# A minibinder against a Bacteroidota acyltransferase

The target is an acyltransferase from Bacteroidota, or possibly one domain of it. The binding site lies near its N-terminus, on a set of short β-strands and the loops between them.

Target sequence: MITVKYPEKSKIDIGNDCLIYGNISTETATAKISIGNNVFIGNSTIFATVEIIVEDDVLISSDCLIQDSDNHNLSRKIRKKDCADWKERGIQQWEYVQCKPIKICKGSWIGAKCIILKGVTIGEGAIVGAGSVVTKNVDPYTIVAGNPAKFIKNALP

Starting binder, 66 residues: EKEIFELVFPKKNFNDFLEALVKEGLGDNSFSLYISKKGRVKIRYFVSKKKAKRLRKFFRKFLKQQ

Modelled complex:
């Protein structure tokens, strides 16, 4: 499913030679999703509030969540209002939500059931082991896994 | 009760397609997306017959505007 809440302003660009089964959503008027060439995305969720870039030759397996925001404020008092707003108006107030772009670099492989959190860069040729929660940048040509994801070893060329 | 319904169009029209889809209230339907090496978009829906009929009508209108 592809969802665009502000169709005249937010943008989703997808390159050639791609196969995408997942849910892709822009949540704000300024949100951008850019997907390169030769990309496969299984039944996963890409949830952009600011910007998510998926470069060429990336493989994203199924059941992943890739989101560039906290969705809610860390303060209980502030986020209390969000539940009421959503139930009554179907809206999210983004001004109090921390957001930071995600980049999934060329040739990387995201294993099944992974979570990629805001502000993360997955380096070129990196591999994220299935079931991982990635909270920090992943160096190029490395394998990381776990929650939080940690270095395992270098990926083979 | 559900059927597979496919749409094919040039990639350059993809963002206009998404905009038109949302404006028609059809943006909540799940689909898979294939884009060929030459930039042809194939969208595959698996939806009810009622939804497929609406989507076909919408797509004919969309194509005429391109």
């Amino acid at each position: 499913m592809i969802t665009v809440k502000y169709p005249e302003k937010s943008k989703i660009d997808i390159g050639n030679d791609c196969l995408i089964y997942g849910n892709i959503s822009t949540e704000t008027a300024t949100a951008k999703i850019s997907i390169g060439n030769n990309v496969f995305i299984g039944n996963s969720t890409i949830f952009a509030t600011v910007e998510i870039i998926v470069e060429d030759d990336v493989l994203i397996s199924s059941d992943c969540l890739i989101q560039d925001s906290d969705n809610h404020n860390l303060s209980r008092k502030i986020r209390k209002k969000d539940c009421a707003d959503w139930k009554e108006r179907g809206i999210q107030q983004w001004e109090y939500v921390q957001c930071k772009p995600i980049k999934i670099c060329k040739g990387s492989w995201i294993g099944a059931k992974c979570i990629i959190l805001k502000g993360v860069t997955i380096g070129e040729g990196a591999i994220v082991g299935a079931g991982s929660v990635v909270t920090k940048n992943v160096d190029p040509y490395t394998i990381v896994a776990g929650n939080p994801a940690k270095f395992i070893k270098n990926a083979l060329p | 009760e559900k059927e597979i319904f496919e749409l094919v169009f040039p990639k350059k029209n993809f963002n206009d397609f998404l905009e038109a889809l949302v404006k028609e209230g059809l943006g909540d339907n799940s689909f898979s997306l294939y884009i060929s090496k030459k930039g042809r978009v194939k969208i595959r829906y698996f939806v009810s017959k009622k939804k497929a009929k609406r989507l076909r009508k919408f797509f004919r209108k969309f194509l005429k505007q391109q």

The binder meets the site with its first helix and second strand. That strand pairs backbone to backbone with target D17, C18 and I20, while the helix lies over target I2, V4 and I14. Below, residues belong to the binder unless marked as the target's.

None of these binders has been made or assayed, so every structure and binding effect is a prediction. Each mutant is built on the best design so far, the baseline, and compared with it.

## L33→K and K37→A

L33, in the second strand, packs against target I20 and pairs with its backbone. K37, in the following loop, rests on target D17 and makes a backbone hydrogen bond to target N16.

For this mutant, binding probably deteriorates, and the baseline stays. No reliable bound arrangement emerges. A charge beside an isoleucine is a plausible cause, but losing K37 may also matter.

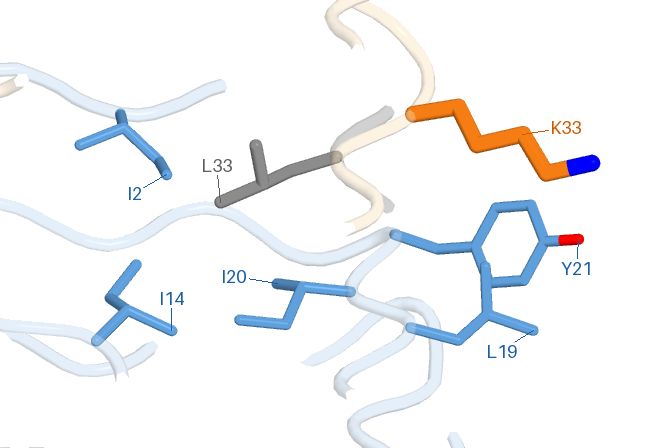
L33→K near target I2, I20 and Y21, with the old side chain gray, the new one orange and target residues blue. Each close-up shows one of several predicted models, with close polar atoms joined by dashes; the text goes by what most predictions agree on, which may be fewer bonds.

## K11→R, F14→L and K23→R

All three lie in the first helix. K11 hydrogen-bonds to the backbone of target I14 and touches target G15. F14 packs on target I2 and I14, and K23 has no steady partner.

According to the structural model, these substitutions decrease binding, so they are dropped. The mutant cannot be placed with confidence. Leucine may fill the hydrophobic surface less well, though its effect cannot be separated from the others.

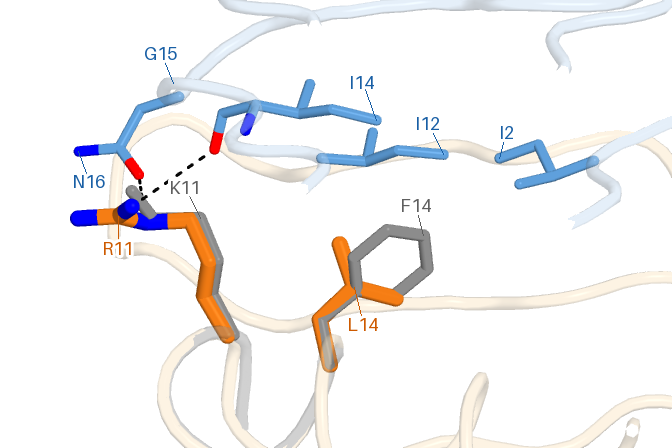
K11→R and F14→L with target I2, I12, I14, G15 and N16.

## G27→D

G27, in a loop after the first helix, only grazes target M1, I2 and T3.

Were the binder to take on G27→D, the predicted result would be an improvement in binding, and this mutant becomes the baseline. D27 packs against target T3 and hydrogen-bonds to it, while K11 leaves target G15. The short carboxylate likely gives the threonine a partner that glycine cannot offer.

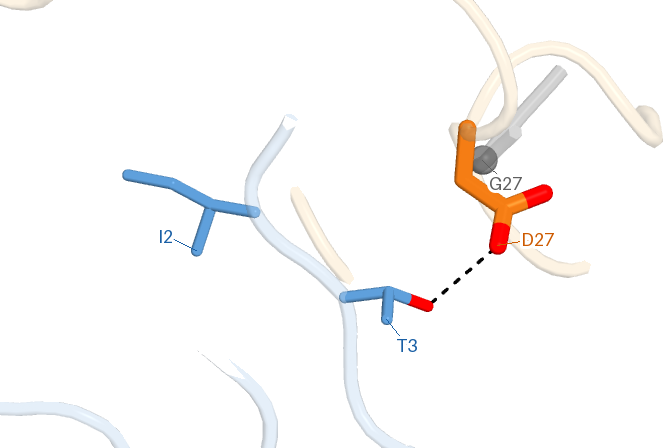
G27→D beside target I2 and T3.

## F31→V and I35→V

Both sit in the second strand. F31 packs on target I2. I35 packs on target I14 and pairs with the backbone of target D17 and C18.

Against the baseline, the pair is predicted to bind more strongly, and both are carried forward. V35 keeps the contacts of I35, whereas V31 merely brushes target Y21. F14 gains target I12, L18 packs on target V4 and D28 reaches target M1, although D27 loses target T3. Smaller side chains may let the helix settle differently, but neither substitution can be credited alone.

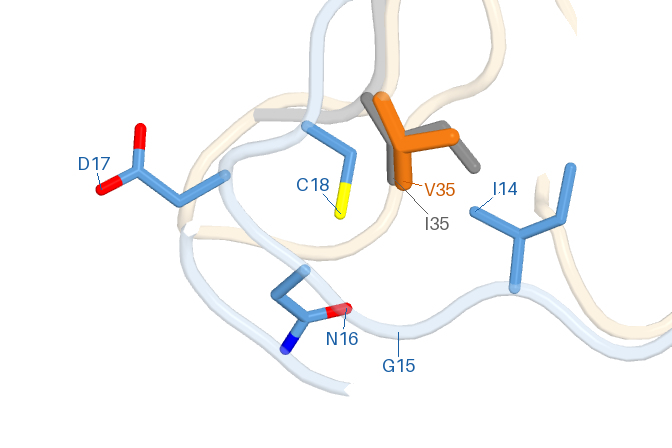
I35→V with target I14, N16, D17 and C18.

## V31→F, V41→A and R60→K

V31 lightly touches target Y21. V41, in the third strand, and R60, in the second helix, have no lasting target contacts.

These substitutions are predicted to be roughly neutral for binding, and the baseline is unchanged. F31 again packs on target I2 and D27 regains its hydrogen bond, but F14 loses target I12 and D28 loses target M1. Gains and losses may cancel, and position 31 seems to accept either hydrophobic residue.

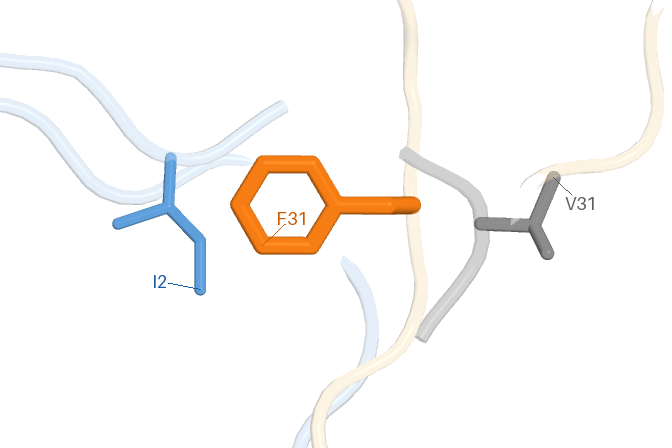
V31→F beside target I2.

## S32→I

S32, in the second strand, lies against target Y21.

In the model, S32→I renders the binder more potent, and it joins the baseline. I32 keeps the same partner. D27 recovers target T3 and V31 reaches target I2, while L18, D28 and V35 lose packing on target V4, M1 and I14, respectively. Isoleucine probably covers the tyrosine ring better, and its β-branched shape suits a strand.

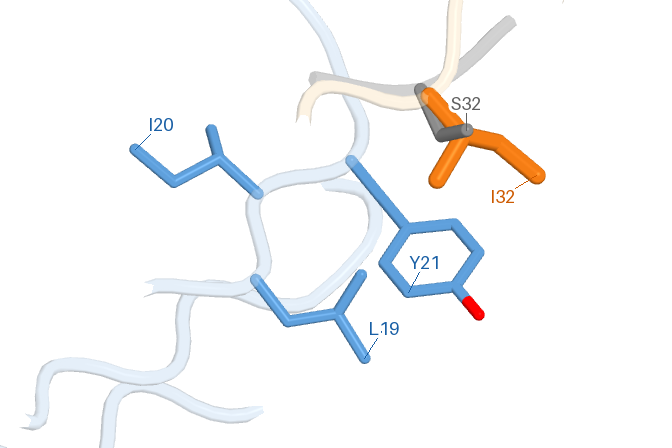
S32→I with target L19, I20 and Y21.

## L33→V and K37→E

L33 now packs on both target I2 and I20. K37 rests on target D17.

For this mutant, binding probably weakens, so neither substitution is kept. Both positions retain their backbone hydrogen bonds, but V33 no longer packs on target I20 and E37 leaves target D17. Valine may be too short, and glutamate may be repelled by the aspartate.

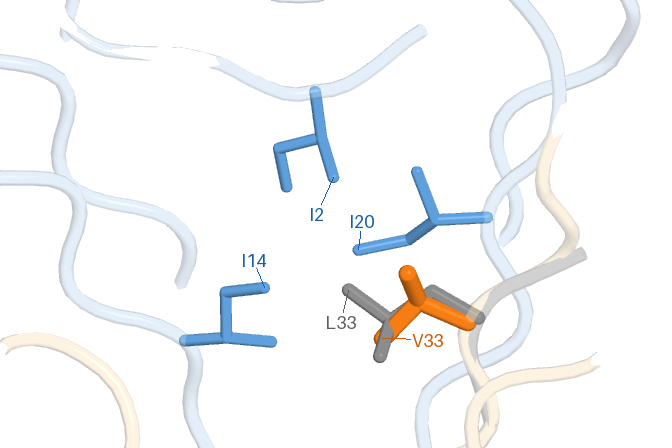
L33→V with target I2, I14 and I20.

## N15→Q and V35→I

N15, in the first helix, touches target K11 and hydrogen-bonds to target D13 and the backbone of target I12. V35 pairs with the backbone of target D17 and C18.

According to the model, these substitutions reduce binding, and the baseline stands. Q15 trades the bond to target D13 for one to the backbone of target S10. I35 packs on target I14, but F14 loses target I12. Either longer side chain could be disturbing the fit of the helix.

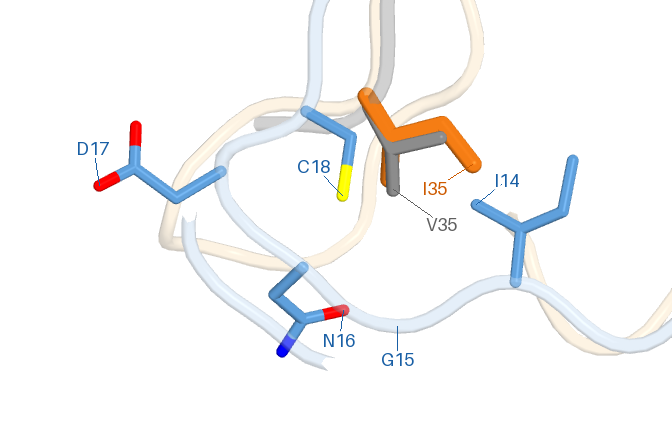
V35→I with target I14, N16, D17 and C18.

## F14→Y

F14 packs on target I12 and I14.

Were the binder to adopt F14→Y, the expected result would be weaker binding, so phenylalanine stays. Y14 keeps target I14 but loses target I12, while V35 picks up target N16. The added hydroxyl probably fits poorly among the isoleucines.

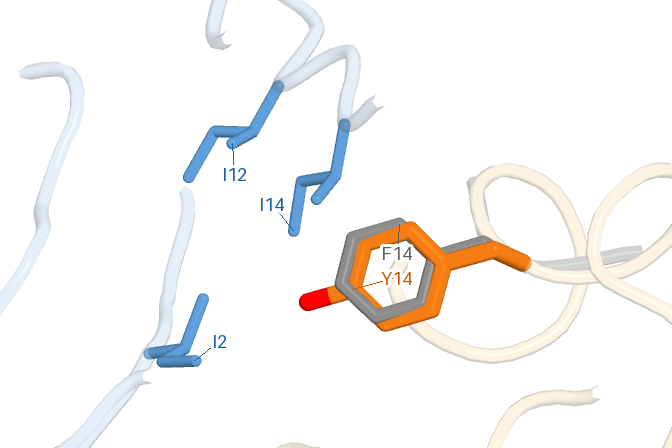
F14→Y among target I2, I12 and I14.

## V31→H, L33→Q and V35→I

These lie along the pairing strand. V31 and L33 pack on target I2, L33 also packs and pairs with target I20, and V35 pairs with target D17 and C18.

Compared with the baseline, predicted binding is far weaker, and the mutant is discarded. H31 has no steady partner, Q33 moves to target L19 and Y21, and I35 moves to target L19. Backbone pairing at positions 33 and 35 disappears. Polar residues on this hydrophobic face likely push the strand out of alignment.

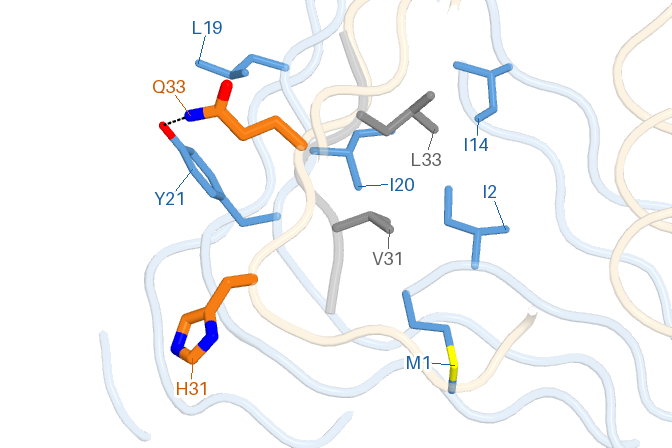
L33→Q and V31→H with target I2, L19, I20 and Y21.

## N15→E

N15 hydrogen-bonds to target D13 and the backbone of target I12.

Applied to this binder, N15→E is predicted to be highly detrimental, and it is not retained. E15 loses these bonds and only skims target K11, while F14 loses target I12. Unlike an amide, a carboxylate cannot donate hydrogen bonds, and it would also face the negative charge of target D13. This probably explains the size of the loss.

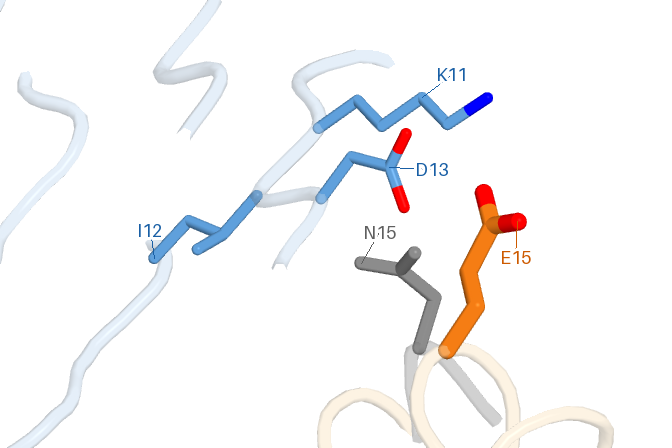
N15→E beside target K11, I12 and D13.

## K11→F, S36→N and G39→R

Binder K11 hydrogen-bonds to target N16 and the backbone of target I14. S36 pairs with target D17, and G39, in the third strand, just reaches target N16.

These substitutions render the binder much less potent in the prediction, and the baseline holds. No dependable complex is found. Phenylalanine cannot replace the lysine's side-chain hydrogen bonds and arginine may crowd the target loop, but the cause is unresolved.

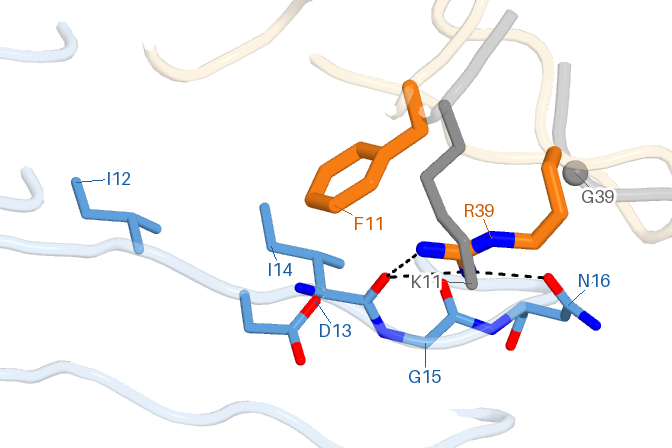
K11→F and G39→R with target I14, G15 and N16.

## F14→A and E19→A

F14 covers target I12 and I14. E19, in the same helix, touches target P7 and E8, placing two negative charges close together.

For the double alanine mutant, binding probably deteriorates sharply, and it is set aside. The model finds no convincing placement. Removing the ring likely leaves a hydrophobic gap, which could mask any effect of removing the charge.

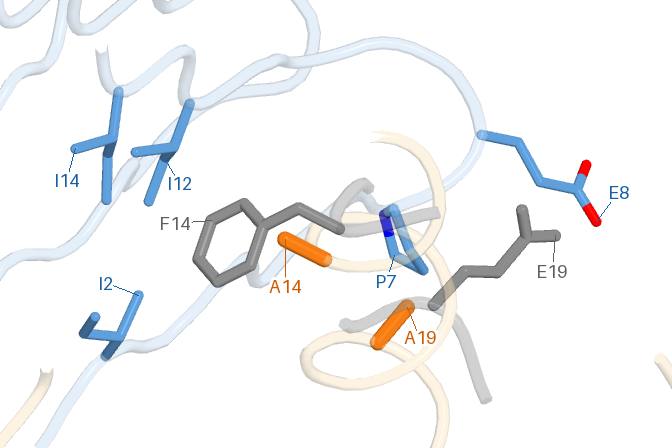
E19→A and F14→A with target P7, E8, I12 and I14.

## N29→M

N29, in the loop before the second strand, makes only glancing contact with target M1.

According to the model, N29→M decreases binding, so asparagine remains. M29 touches target M1 just as lightly, and the contacts do not explain the result.

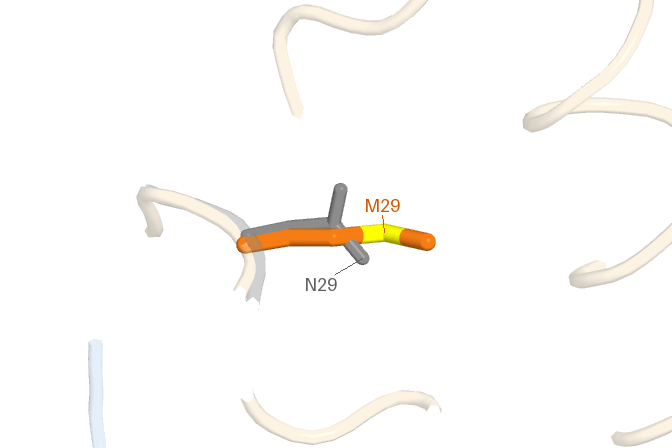
N29→M, with no target residue close enough to be drawn.

## L33→N and Y34→F

L33 packs on target I2 and I20 and pairs with the latter. Its neighbor Y34 grazes target C18 and L19.

With both substitutions, the predicted result is a large loss of binding, and neither is kept. N33 turns toward target L19 and Y21, while F34 takes over the packing on target I2 and the pairing with target I20. D27 loses target T3. The strand appears to slip by one residue, plausibly to keep a hydrophobic side chain against the isoleucines.

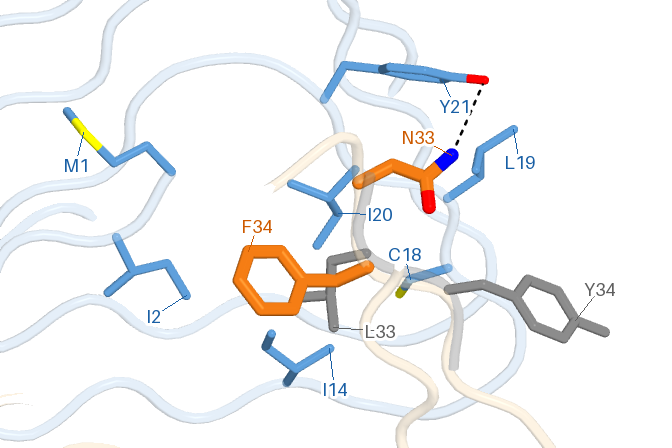
L33→N and Y34→F with target I2, L19, I20 and Y21.

## D27→K

D27 packs on target T3 and hydrogen-bonds to it.

Relative to the baseline, D27→K is predicted to be weaker, and it is dropped. K27 finds no steady partner. D28 bonds to the backbone of target I2, but L18 loses target I12 and V31 loses target I2. A long, positive side chain seems unable to fill the aspartate's role.

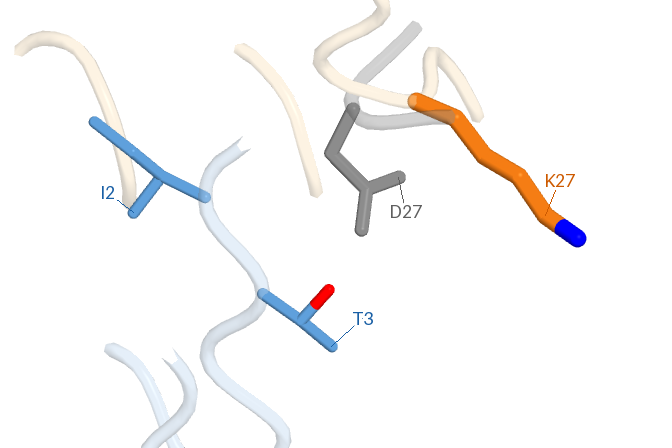
D27→K near target I2 and T3.

## F14→D and L18→A

F14 packs on target I12 and I14, and L18, one helical turn away, on target I2 and I12.

This pair is predicted to be severely detrimental to binding, and the baseline is retained. No trustworthy bound structure results. A charge replaces one hydrophobic anchor and a methyl group the other, probably leaving the helix little grip.

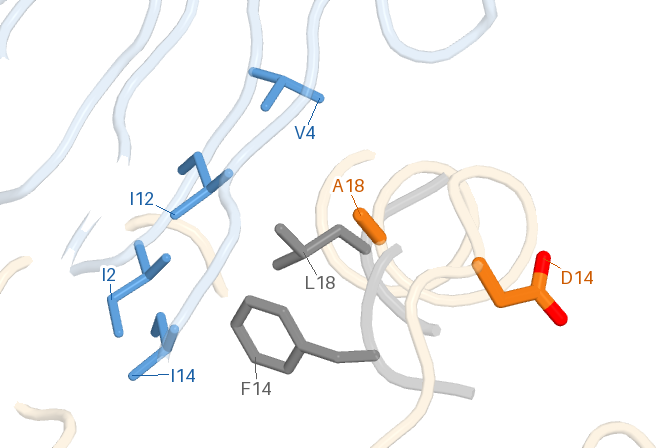
F14→D and L18→A, laid onto the earlier design's pose, with target I2, V4, I12 and I14.

## D27→E

D27 is the loop's hydrogen-bonding partner for target T3.

D27→E renders the binder less potent in the model, so aspartate stays. E27 only brushes target M1 and T3. N29 pairs with the backbone of target M1, but V31 loses target I2. Since the charge is unchanged, side-chain length likely matters here.

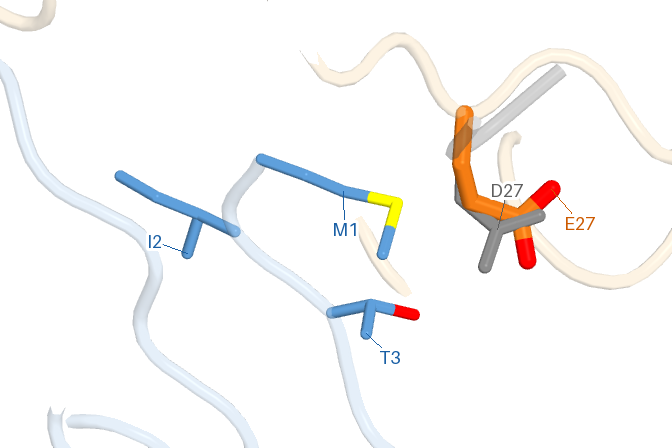
D27→E with target M1, I2 and T3.

## E19→A, Y34→R and R40→I

E19 touches target P7 and sits near the like-charged target E8. Y34 skims target C18 and L19, and R40, in the third strand, has no steady target contact.

For this mutant, binding probably improves, and all three are carried forward. A19 keeps target P7 without the charge conflict, R34 packs on target L19, and I40 remains without a partner. Relieved repulsion and packing by arginine's long stem are both plausible, but neither is isolated. This also suggests that F14→A drove the earlier double alanine result.

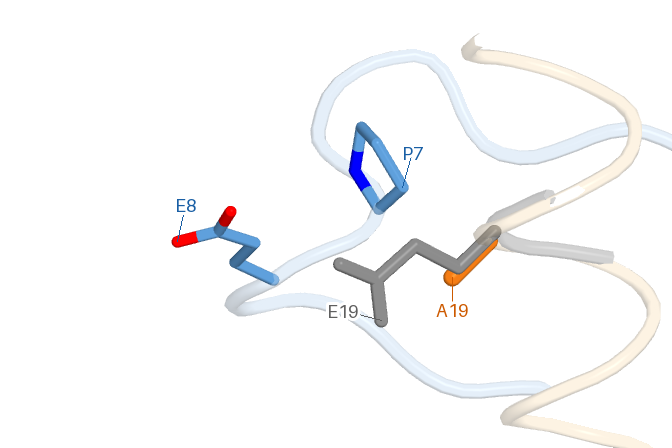
E19→A beside target P7 and E8.

## The best design

That last mutant is the best overall, with a confidently modelled interface and far better predicted binding than the start. It carries E19→A, G27→D, F31→V, S32→I, Y34→R, I35→V and R40→I.

Final sequence: EKEIFELVFPKKNFNDFLAALVKEGLDDNSVILRVSKKGIVKIRYFVSKKKAKRLRKFFRKFLKQQ

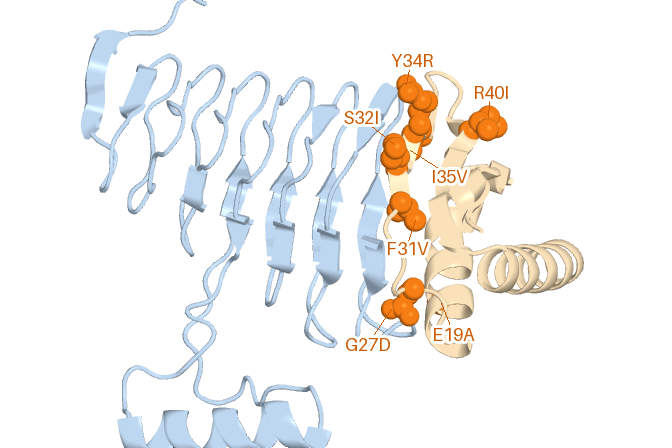
The final complex, with the target pale blue, the binder pale orange and side chains that differ from the start as orange spheres.

## What this target wants from a binder

The predictions favor a strand paired with target D17, C18 and I20, with hydrophobic residues at positions 31, 33 and 35 facing the target's isoleucines. Every mutant replacing L33 fares worse, although each carries other substitutions. On the strand's other face, isoleucine at 32 suits target Y21.

In the helix, the predictions favor F14 and L18 over target I2, V4, I12 and I14, with asparagine at 15 bonding to target I12 and D13. Binder K11 and K37 engage the loop around target N16, and K23 forms a salt bridge with target E8. In the binder's loop, the short aspartate at 27 suits target T3 better than glycine, glutamate or lysine. A19, R34 and V35 are supported only in combination.

The models argue against polar or shortened side chains at 14 and 33, even a single added hydroxyl at 14. They also disfavor negative charge near target D13 and, less certainly, near target E8 and D17.